The target was the UPF0102 protein GX138_04760 from a Bacillota bacterium, or possibly a single domain of it. Its binding site lay along a strand near the C-terminus, where backbone was available for pairing, and spread onto nearby loops that offered aromatic, aliphatic and charged side chains.

Target sequence: MKDRKSLGRYGENEAINYLENNDYIIRERNFLTPMGEIDIIAEKNNEIVFVEVKARSSFAYGEAYLSVGAKKKQKYRLMALFYIQNKFYQEPAYRFDIISILLDKRKERVVSLDHYKNAYV

Starting design, a minibinder of 91 residues: MSILRKFLAEFRQFIAYMRKSKVRAKPGTPVWLHTRLFEDEDGKKYRRDREAIDFVDKDGKRVRRYRATLYDQKTNEVLDELVKDEDLDDQ

Backbone model:
Amino acid sequence: MKDRKSLGRYGENEAINYLENNDYIIRERNFLTPMGEIDIIAEKNNEIVFVEVKARSSFAYGEAYLSVGAKKKQKYRLMALFYIQNKFYQEPAYRFDIISILLDKRKERVVSLDHYKNAYV
Amino acid sequence: MSILRKFLAEFRQFIAYMRKSKVRAKPGTPVWLHTRLFEDEDGKKYRRDREAIDFVDKDGKRVRRYRATLYDQKTNEVLDELVKDEDLDDQ
Repeated sequence: MKDRKSLGRYGENEAINYLENNDYIIRERNFLTPMGEIDIIAEKNNEIVFVEVKARSSFAYGEAYLSVGAKKKQKYRLMALFYIQNKFYQEPAYRFDIISILLDKRKERVVSLDHYKNAYV
Repeated sequence: MSILRKFLAEFRQFIAYMRKSKVRAKPGTPVWLHTRLFEDEDGKKYRRDREAIDFVDKDGKRVRRYRATLYDQKTNEVLDELVKDEDLDDQ
């Protein structure tokens, strides 16, 4: 239990460090909505960026993120609109990104980081 | 296998993947935008950017441009760049 939560939290922290180093402003983390949790909400260039973080400890092949189903896209859209409607008078520009982080669990080090922009277009 | 040979191999795999995906986008917008940060076995740090962008050329043909750029992560020096254009209307 602690190791799984520690791995996920480590991955989210590394994603936040990456985003801040790339001029994103972090607005929220682990934001709860009636439809689920948004891992990170960030902002850059007047655009709100909803980020899903995937931490993994083994190599993965292929570029599977384009195959996200229509129901999952709709779920994320509803979560984003929940946040937007509670925080903004007018709908801002927004997008969805995925950050996938490969961790060396023995050393708690980032082996690689993948940032997919506009992942749910 | 050297970093440059791996970079070329990954570019070819990316193109093959995109051909199978049948993803479409409005001309002038990215179909794919992806950044990867990684290290080689000696600990040297790299950034690899990959993109696919659709556009309409001067003859009205739909074209997909694939681009991959490999950078030294610390200096932002371009170490290699690969570009390939593909006519979507000839398929």

All structures and outcomes described here were computed from predictions of the binding interface, and none was measured.

In the starting design, the binder's first strand paired with the target's strand through backbone hydrogen bonds from binder L33, T35 and L37 to target K117, H115 and L113, respectively. Between them, binder H34 and R36 both engaged target D114. Binder W32 rested against target L66 and Y116, while Y17, in the binder's first helix, also met target L66. From the binder's second strand, R50 formed a salt bridge with target E63. Each variant was built on, and compared with, the best design up to that point, called the template.

The first variant changed F to S at position 38, in the binder's first strand. Against the target, this form was predicted to perform better than the template. The phenylalanine had only grazed target V111 and S112, whereas the serine settled against S112. A small polar side chain may have suited that small polar neighbor better than a ring with little to bury itself against. S38 was carried forward.

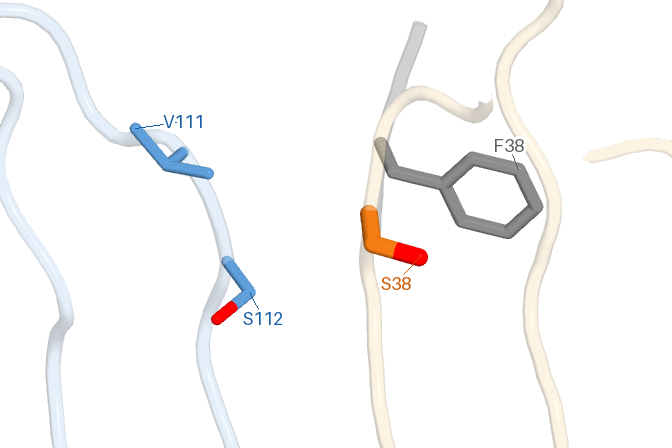
F to S at binder position 38, with the old side chain in gray, the new one in orange, and target V111 and S112 in blue. The close-ups each come from a single predicted structure, whose polar contacts are dashed; some don't hold up in repeat predictions, and the text doesn't count them.

For the binder carrying H to Y at position 34, in the first strand, the modelled association was strongly disfavored relative to the template. Histidine had hydrogen-bonded to target D114 while lying against both D114 and Y116. With tyrosine, the binder could not be placed reliably on the target. The larger ring may have been unable to fit that space while offering the aspartate a suitably positioned donor.

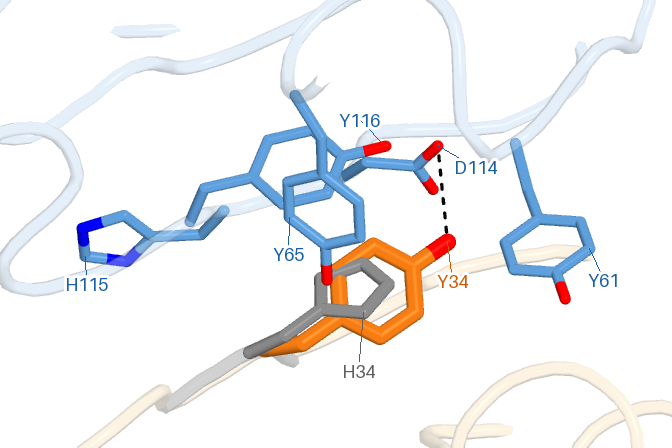
H to Y at binder position 34, shown with target Y61, Y65, D114, H115 and Y116.

Next came L to G at position 33, in the same strand. The predicted verdict was a large loss. Glycine kept the backbone hydrogen bond to target K117 but gave up the packing that leucine had made against that residue. A lysine's long hydrocarbon stem is a useful surface for a nonpolar partner, and glycine also tends to destabilize strands, so either effect could have contributed.

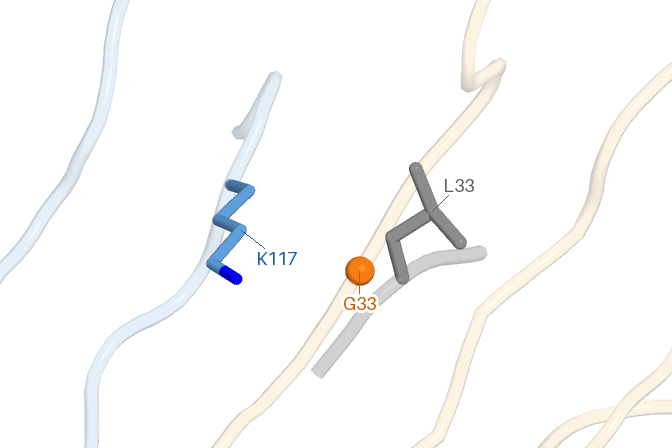
L to G at binder position 33, beside target K117.

The computed effect on binding of Q to R at position 13, in the first helix, was neutral. Neither glutamine nor arginine held a lasting contact with the target, so the added positive charge apparently found no partner. The template kept Q13.

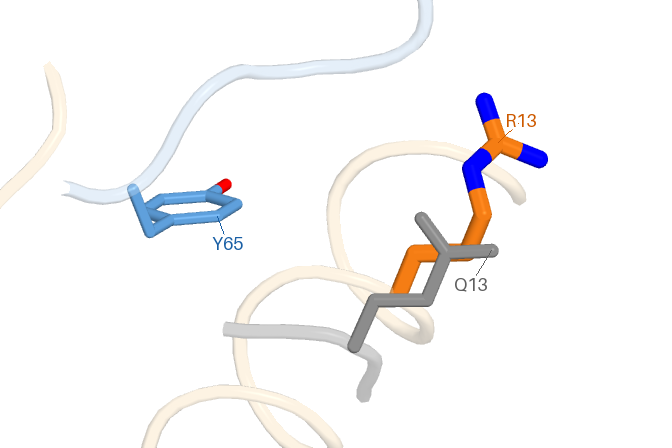
Q to R at binder position 13, shown with target Y65.

Per the model, Q to Y at position 13 probably impaired recognition of the target. Tyrosine, like the glutamine it replaced, formed no persistent interaction across the interface. The contacts did not explain the decline, and the mutation was dropped.

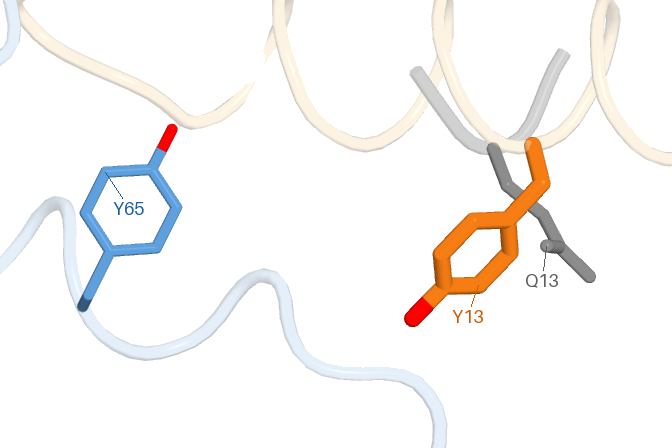
Q to Y at binder position 13, shown with target Y65.

By the model's reckoning, the variant with V to R at position 23, in a binder loop, was a stronger binder than the template. Valine had made no stable contact, but arginine reached the backbone of target N118 and A119 and hydrogen-bonded to both. Its length and its guanidinium donors plausibly suited a target loop with backbone carbonyls available. Elsewhere, binder Y17 gained a hydrogen bond to the backbone of target L66. R23 joined S38 in the template.

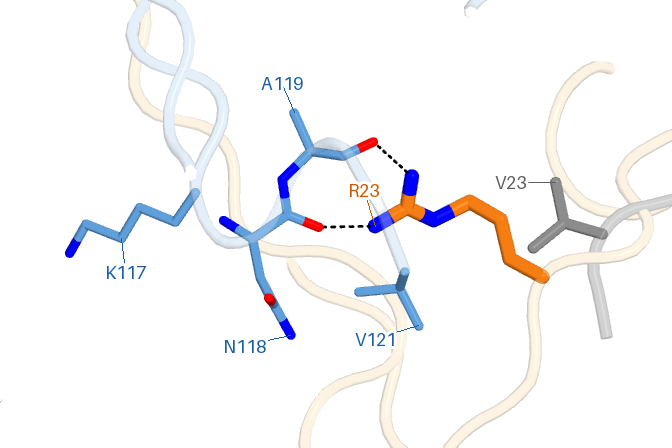
V to R at binder position 23, with target K117, N118, A119 and V121.

The form with W to L at position 32, in the first strand, performed far worse than the template in the predictions. In this template the tryptophan lay against target Y65 and Y116, while leucine only brushed target K117 and N118. Hydrophobic character alone seemed insufficient here, probably because it took the broad indole ring to reach both tyrosines.

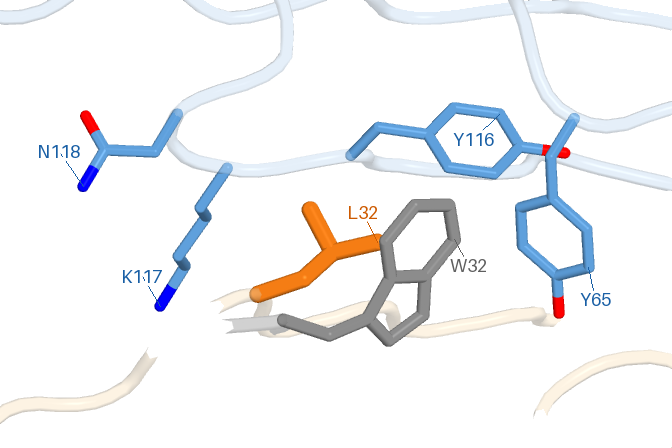
W to L at binder position 32, with target Y65, Y116, K117 and N118.

With L to F at position 37, further along that strand, the predicted association was much less favorable than the template's. Phenylalanine preserved both the contact with target Y18 and the backbone hydrogen bond to target L113. However, a backbone hydrogen bond that the template made between binder E39 and target V111 disappeared. The bulkier ring may have pushed that end of the paired strands apart, even though its own contacts survived.

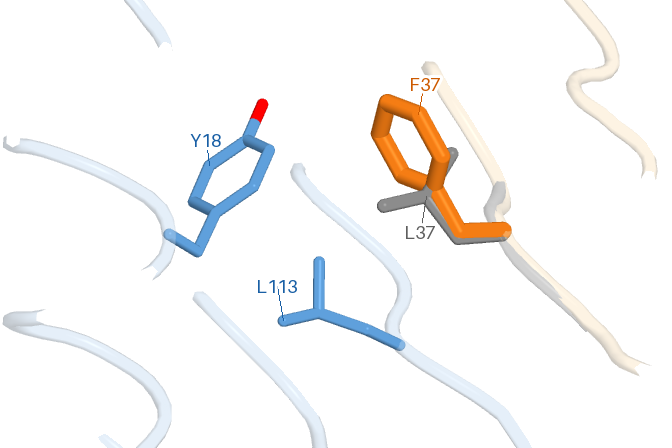
L to F at binder position 37, with target Y18 and L113.

For R to L at position 36, also in the first strand, the computed verdict was a heavy loss. Arginine had formed a salt bridge with target D114 and had lain against target E63 and D114, despite the nearby positive charge of target R56. The leucine variant yielded no dependable bound arrangement. This suggested that pairing with the acidic patch was worth more than any relief from charge repulsion.

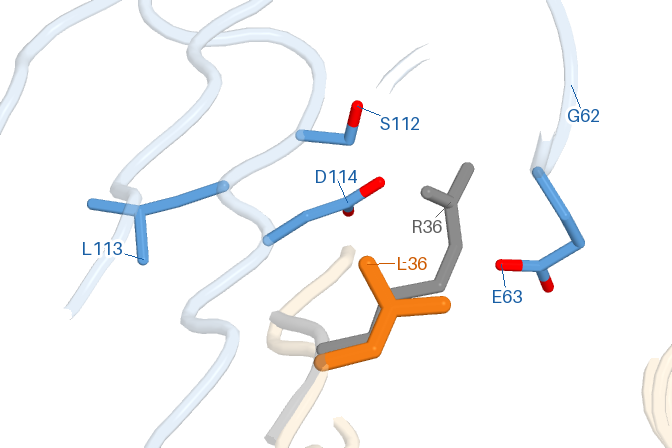
R to L at binder position 36, with target G62, E63, S112, L113 and D114.

The predicted effect of H to F at position 34 was severely detrimental to binding. As with tyrosine, no trustworthy placement of the binder emerged. Phenylalanine has no side-chain donor to replace histidine's hydrogen bond to target D114. Taken together, the two substitutions implied that aromatic packing near target Y116 was not enough, and that the compact, polar imidazole mattered.

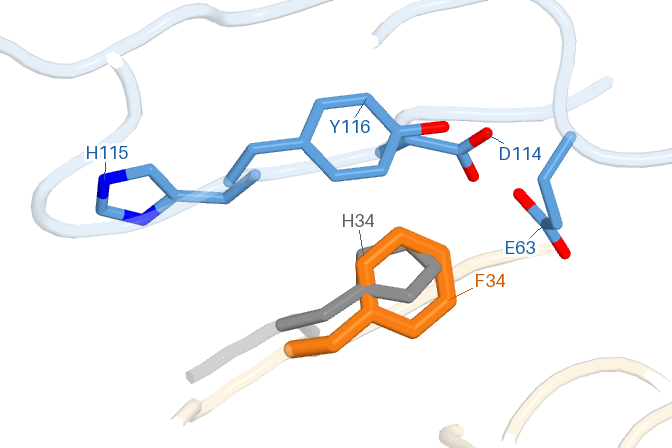
H to F at binder position 34, with target E63, D114, H115 and Y116.

According to the model, R to N at position 48, in the second strand, probably weakened recognition. Arginine had made only glancing contact with target E63, and asparagine made none that lasted. Binder W32 picked up packing with target L66, and binder L37 with target L113, but binder S38 left target S112 and binder E39 lost its backbone bond to target V111. The cost may have come from that shift, or from removing a positive charge near E63.

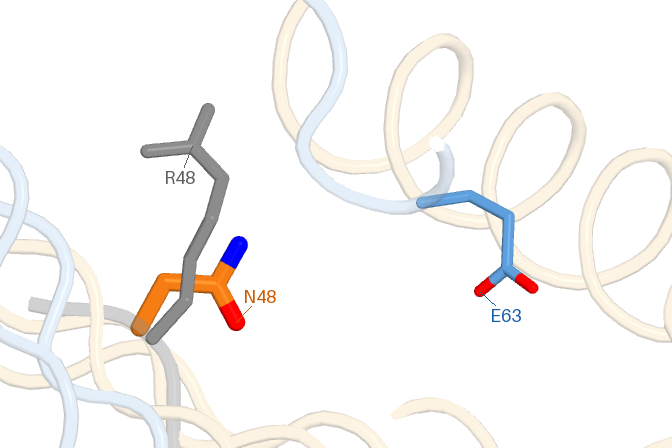
R to N at binder position 48, shown with target E63.

The variant with R to V at position 36 was expected to be a far weaker binder than the template. Valine still touched target D114 but could not form arginine's salt bridge. Binder W32 gained contact with target L66, while the hydrogen bonds from binder Y17 to target L66 and from binder E39 to target V111 were lost. Valine's natural preference for strands apparently could not make up for the missing charge and reach.

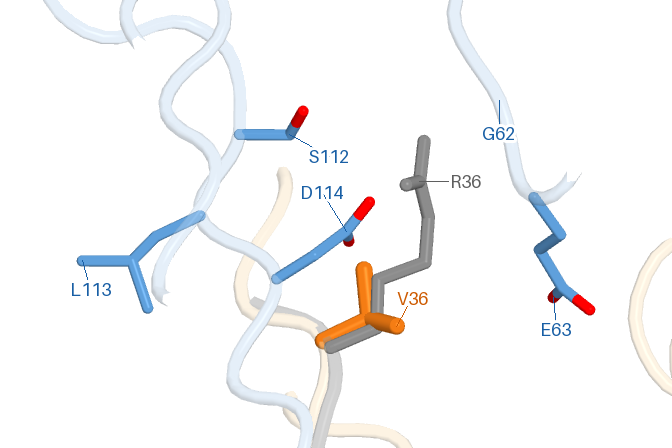
R to V at binder position 36, near target E63 and D114.

Against the target, the form with E to M at position 10, in the first helix, was modelled as performing worse than the template. Glutamate had sat close to the like-charged target E63, and methionine removed that apparent conflict without finding a contact of its own. Binder W32 gained packing with target E63 and L66, but binder Y17 and E39 lost their hydrogen bonds to the target backbone, and binder S38 parted from target S112. The glutamate may have helped indirectly to set the binder's position.

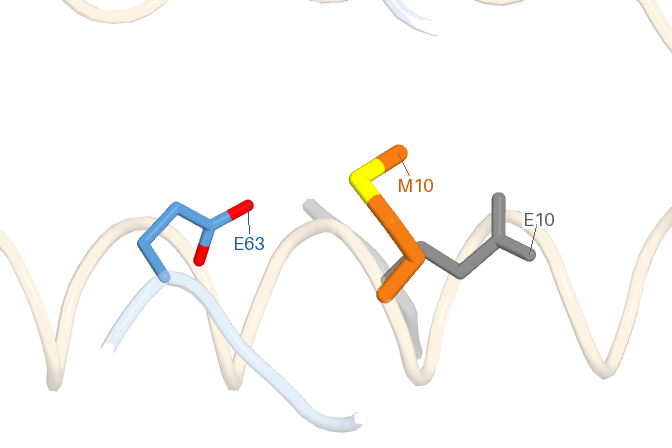
E to M at binder position 10, shown with target E63.

For the binder carrying L to H at position 33, the computed association was disfavored relative to the template. Histidine retained both the backbone bond and the packing with target K117, although binder E39 lost its backbone bond to target V111. The penalty was milder than with glycine, consistent with side-chain bulk being useful here and with nonpolar leucine matching the lysine stem best of the three.

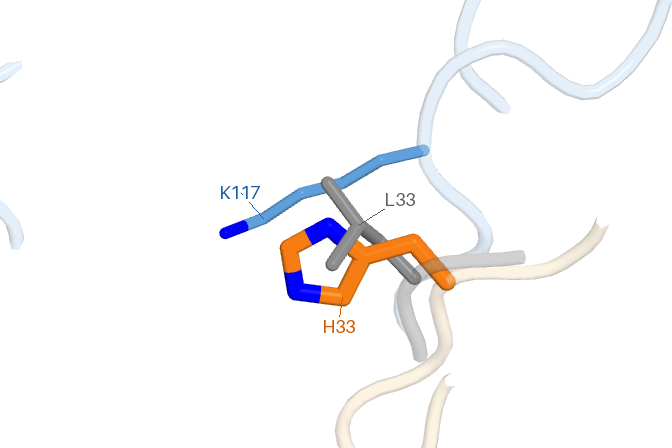
L to H at binder position 33, beside target K117.

The mutation R to F at position 24, in the binder loop, drew a predicted verdict of a large loss. Arginine had only skimmed target V121, and phenylalanine made no sustained contact. The larger changes lay elsewhere: binder R23 lost its hydrogen bonds to target N118 and A119, and binder Y17 lost its bond to target L66. The aromatic residue may have repositioned the loop and drawn its neighbor away from the target.

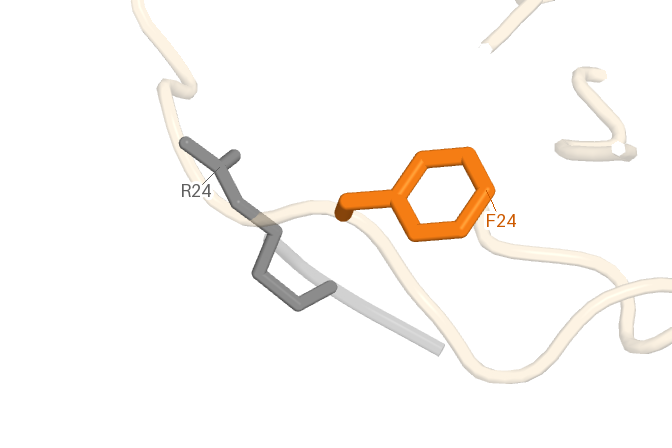
R to F at binder position 24, with the old binder superimposed on the new pose and no target residue near enough to draw.

The modelled effect of R to I at position 36 was strongly detrimental. Isoleucine behaved like valine, keeping contact with target D114 without the salt bridge. Again binder W32 gained packing with target L66, while binder Y17 and E39 lost their hydrogen bonds to the target backbone. Extra nonpolar bulk seemed no substitute for a positive charge beside the aspartate.

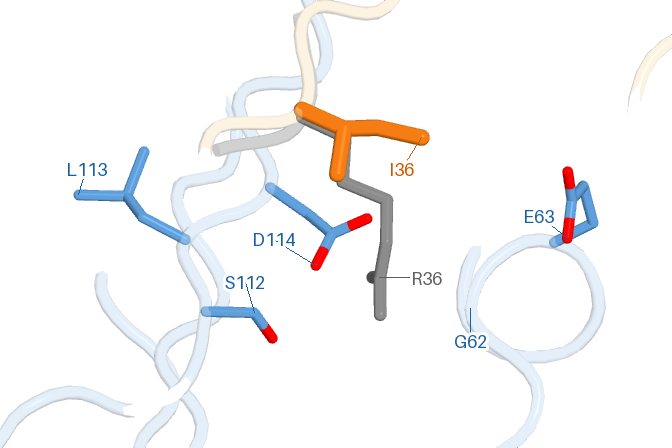
R to I at binder position 36, near target E63 and D114.

Per the model, R to A at position 36 probably impaired recognition severely. Alanine scarcely reached target L113 and D114, and the backbone bond between binder E39 and target V111 was lost. Since a small side chain fared badly too, crowding by leucine, valine or isoleucine was unlikely to be the whole explanation. The simpler inference was that all four lacked arginine's long, charged reach.

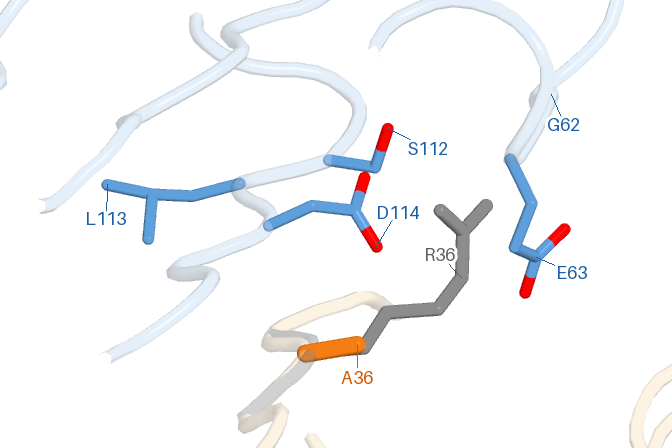
R to A at binder position 36, with target G62, E63, S112, L113 and D114.

By the model's reckoning, the variant with R to S at position 24 was about as good a binder as the template. Serine, like arginine, made only marginal contact with target V121. This position therefore seemed not to need a positive charge, and the phenylalanine result more likely reflected a bulky nonpolar ring in the loop. The template kept R24.

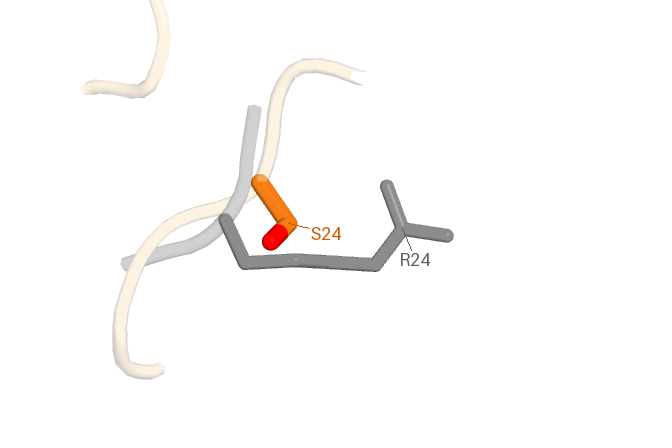
R to S at binder position 24, with no target residue close enough to show.

The form with T to D at position 35, in the first strand, was predicted to perform far worse than the template. Aspartate kept threonine's backbone hydrogen bond to target H115 and added a salt bridge with target K117, so the contacts alone did not account for the result. One possibility was that exchanging a strand-favoring, beta-branched residue for a poor strand former cost more than the new charge pair returned.

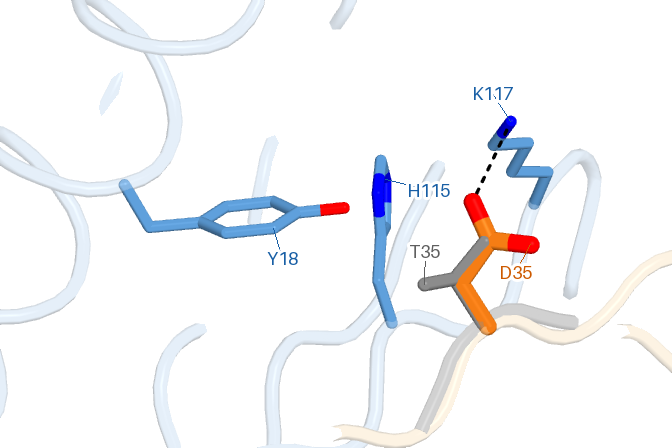
T to D at binder position 35, with target Y18, H115 and K117.

The best design overall carried two mutations, F to S at position 38 and V to R at position 23. It was predicted to bind better than the starting design, and its interface was modelled with confidence.

Final design: MSILRKFLAEFRQFIAYMRKSKRRAKPGTPVWLHTRLSEDEDGKKYRRDREAIDFVDKDGKRVRRYRATLYDQKTNEVLDELVKDEDLDDQ

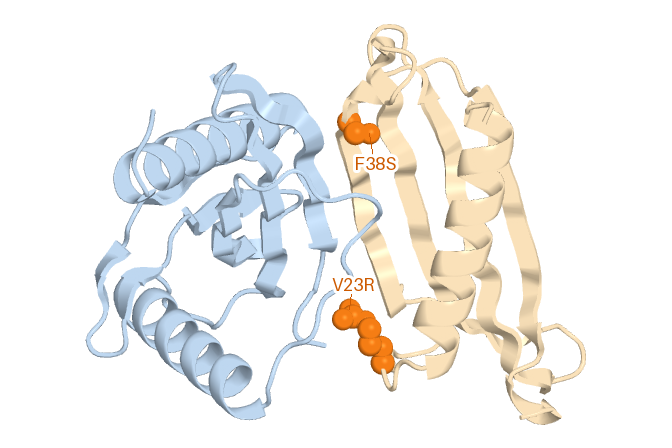
The whole final complex, with the target in pale blue, the binder in pale orange, and the side chains that differ from the start, S38 and R23, as orange spheres.

For this target, the predictions favored a binder strand paired along the full stretch from target V111 to K117, through the backbones of binder L33, T35, L37 and E39. The E39 end, which also formed a salt bridge with target R109, lost its backbone bond in many of the poorer variants. Along the binder strand, the preferred side chains were a broad aromatic at 32 against target Y65 and Y116, leucine at 33 against target K117, threonine at 35, leucine at 37 against target Y18, and a small serine at 38 beside target S112. Histidine at 34 and arginine at 36, both engaging target D114, tolerated none of the replacements tried. Outside the strand, the predictions favored arginine at binder position 23 to reach the backbone of target N118 and A119, with a polar neighbor at 24. Binder Y17 and R50 also contacted the target, though neither was varied.

The predictions disfavored larger rings at binder positions 34 and 37, nonpolar residues at 36, a smaller hydrophobe at 32, glycine or histidine at 33, aspartate at 35, and the aromatics tried at 13 and 24. They also favored keeping binder E10 and R48 over the replacements tried, although neither made an obviously helpful contact. Neither adding a salt bridge nor removing a like-charge neighbor was enough on its own to improve predicted binding.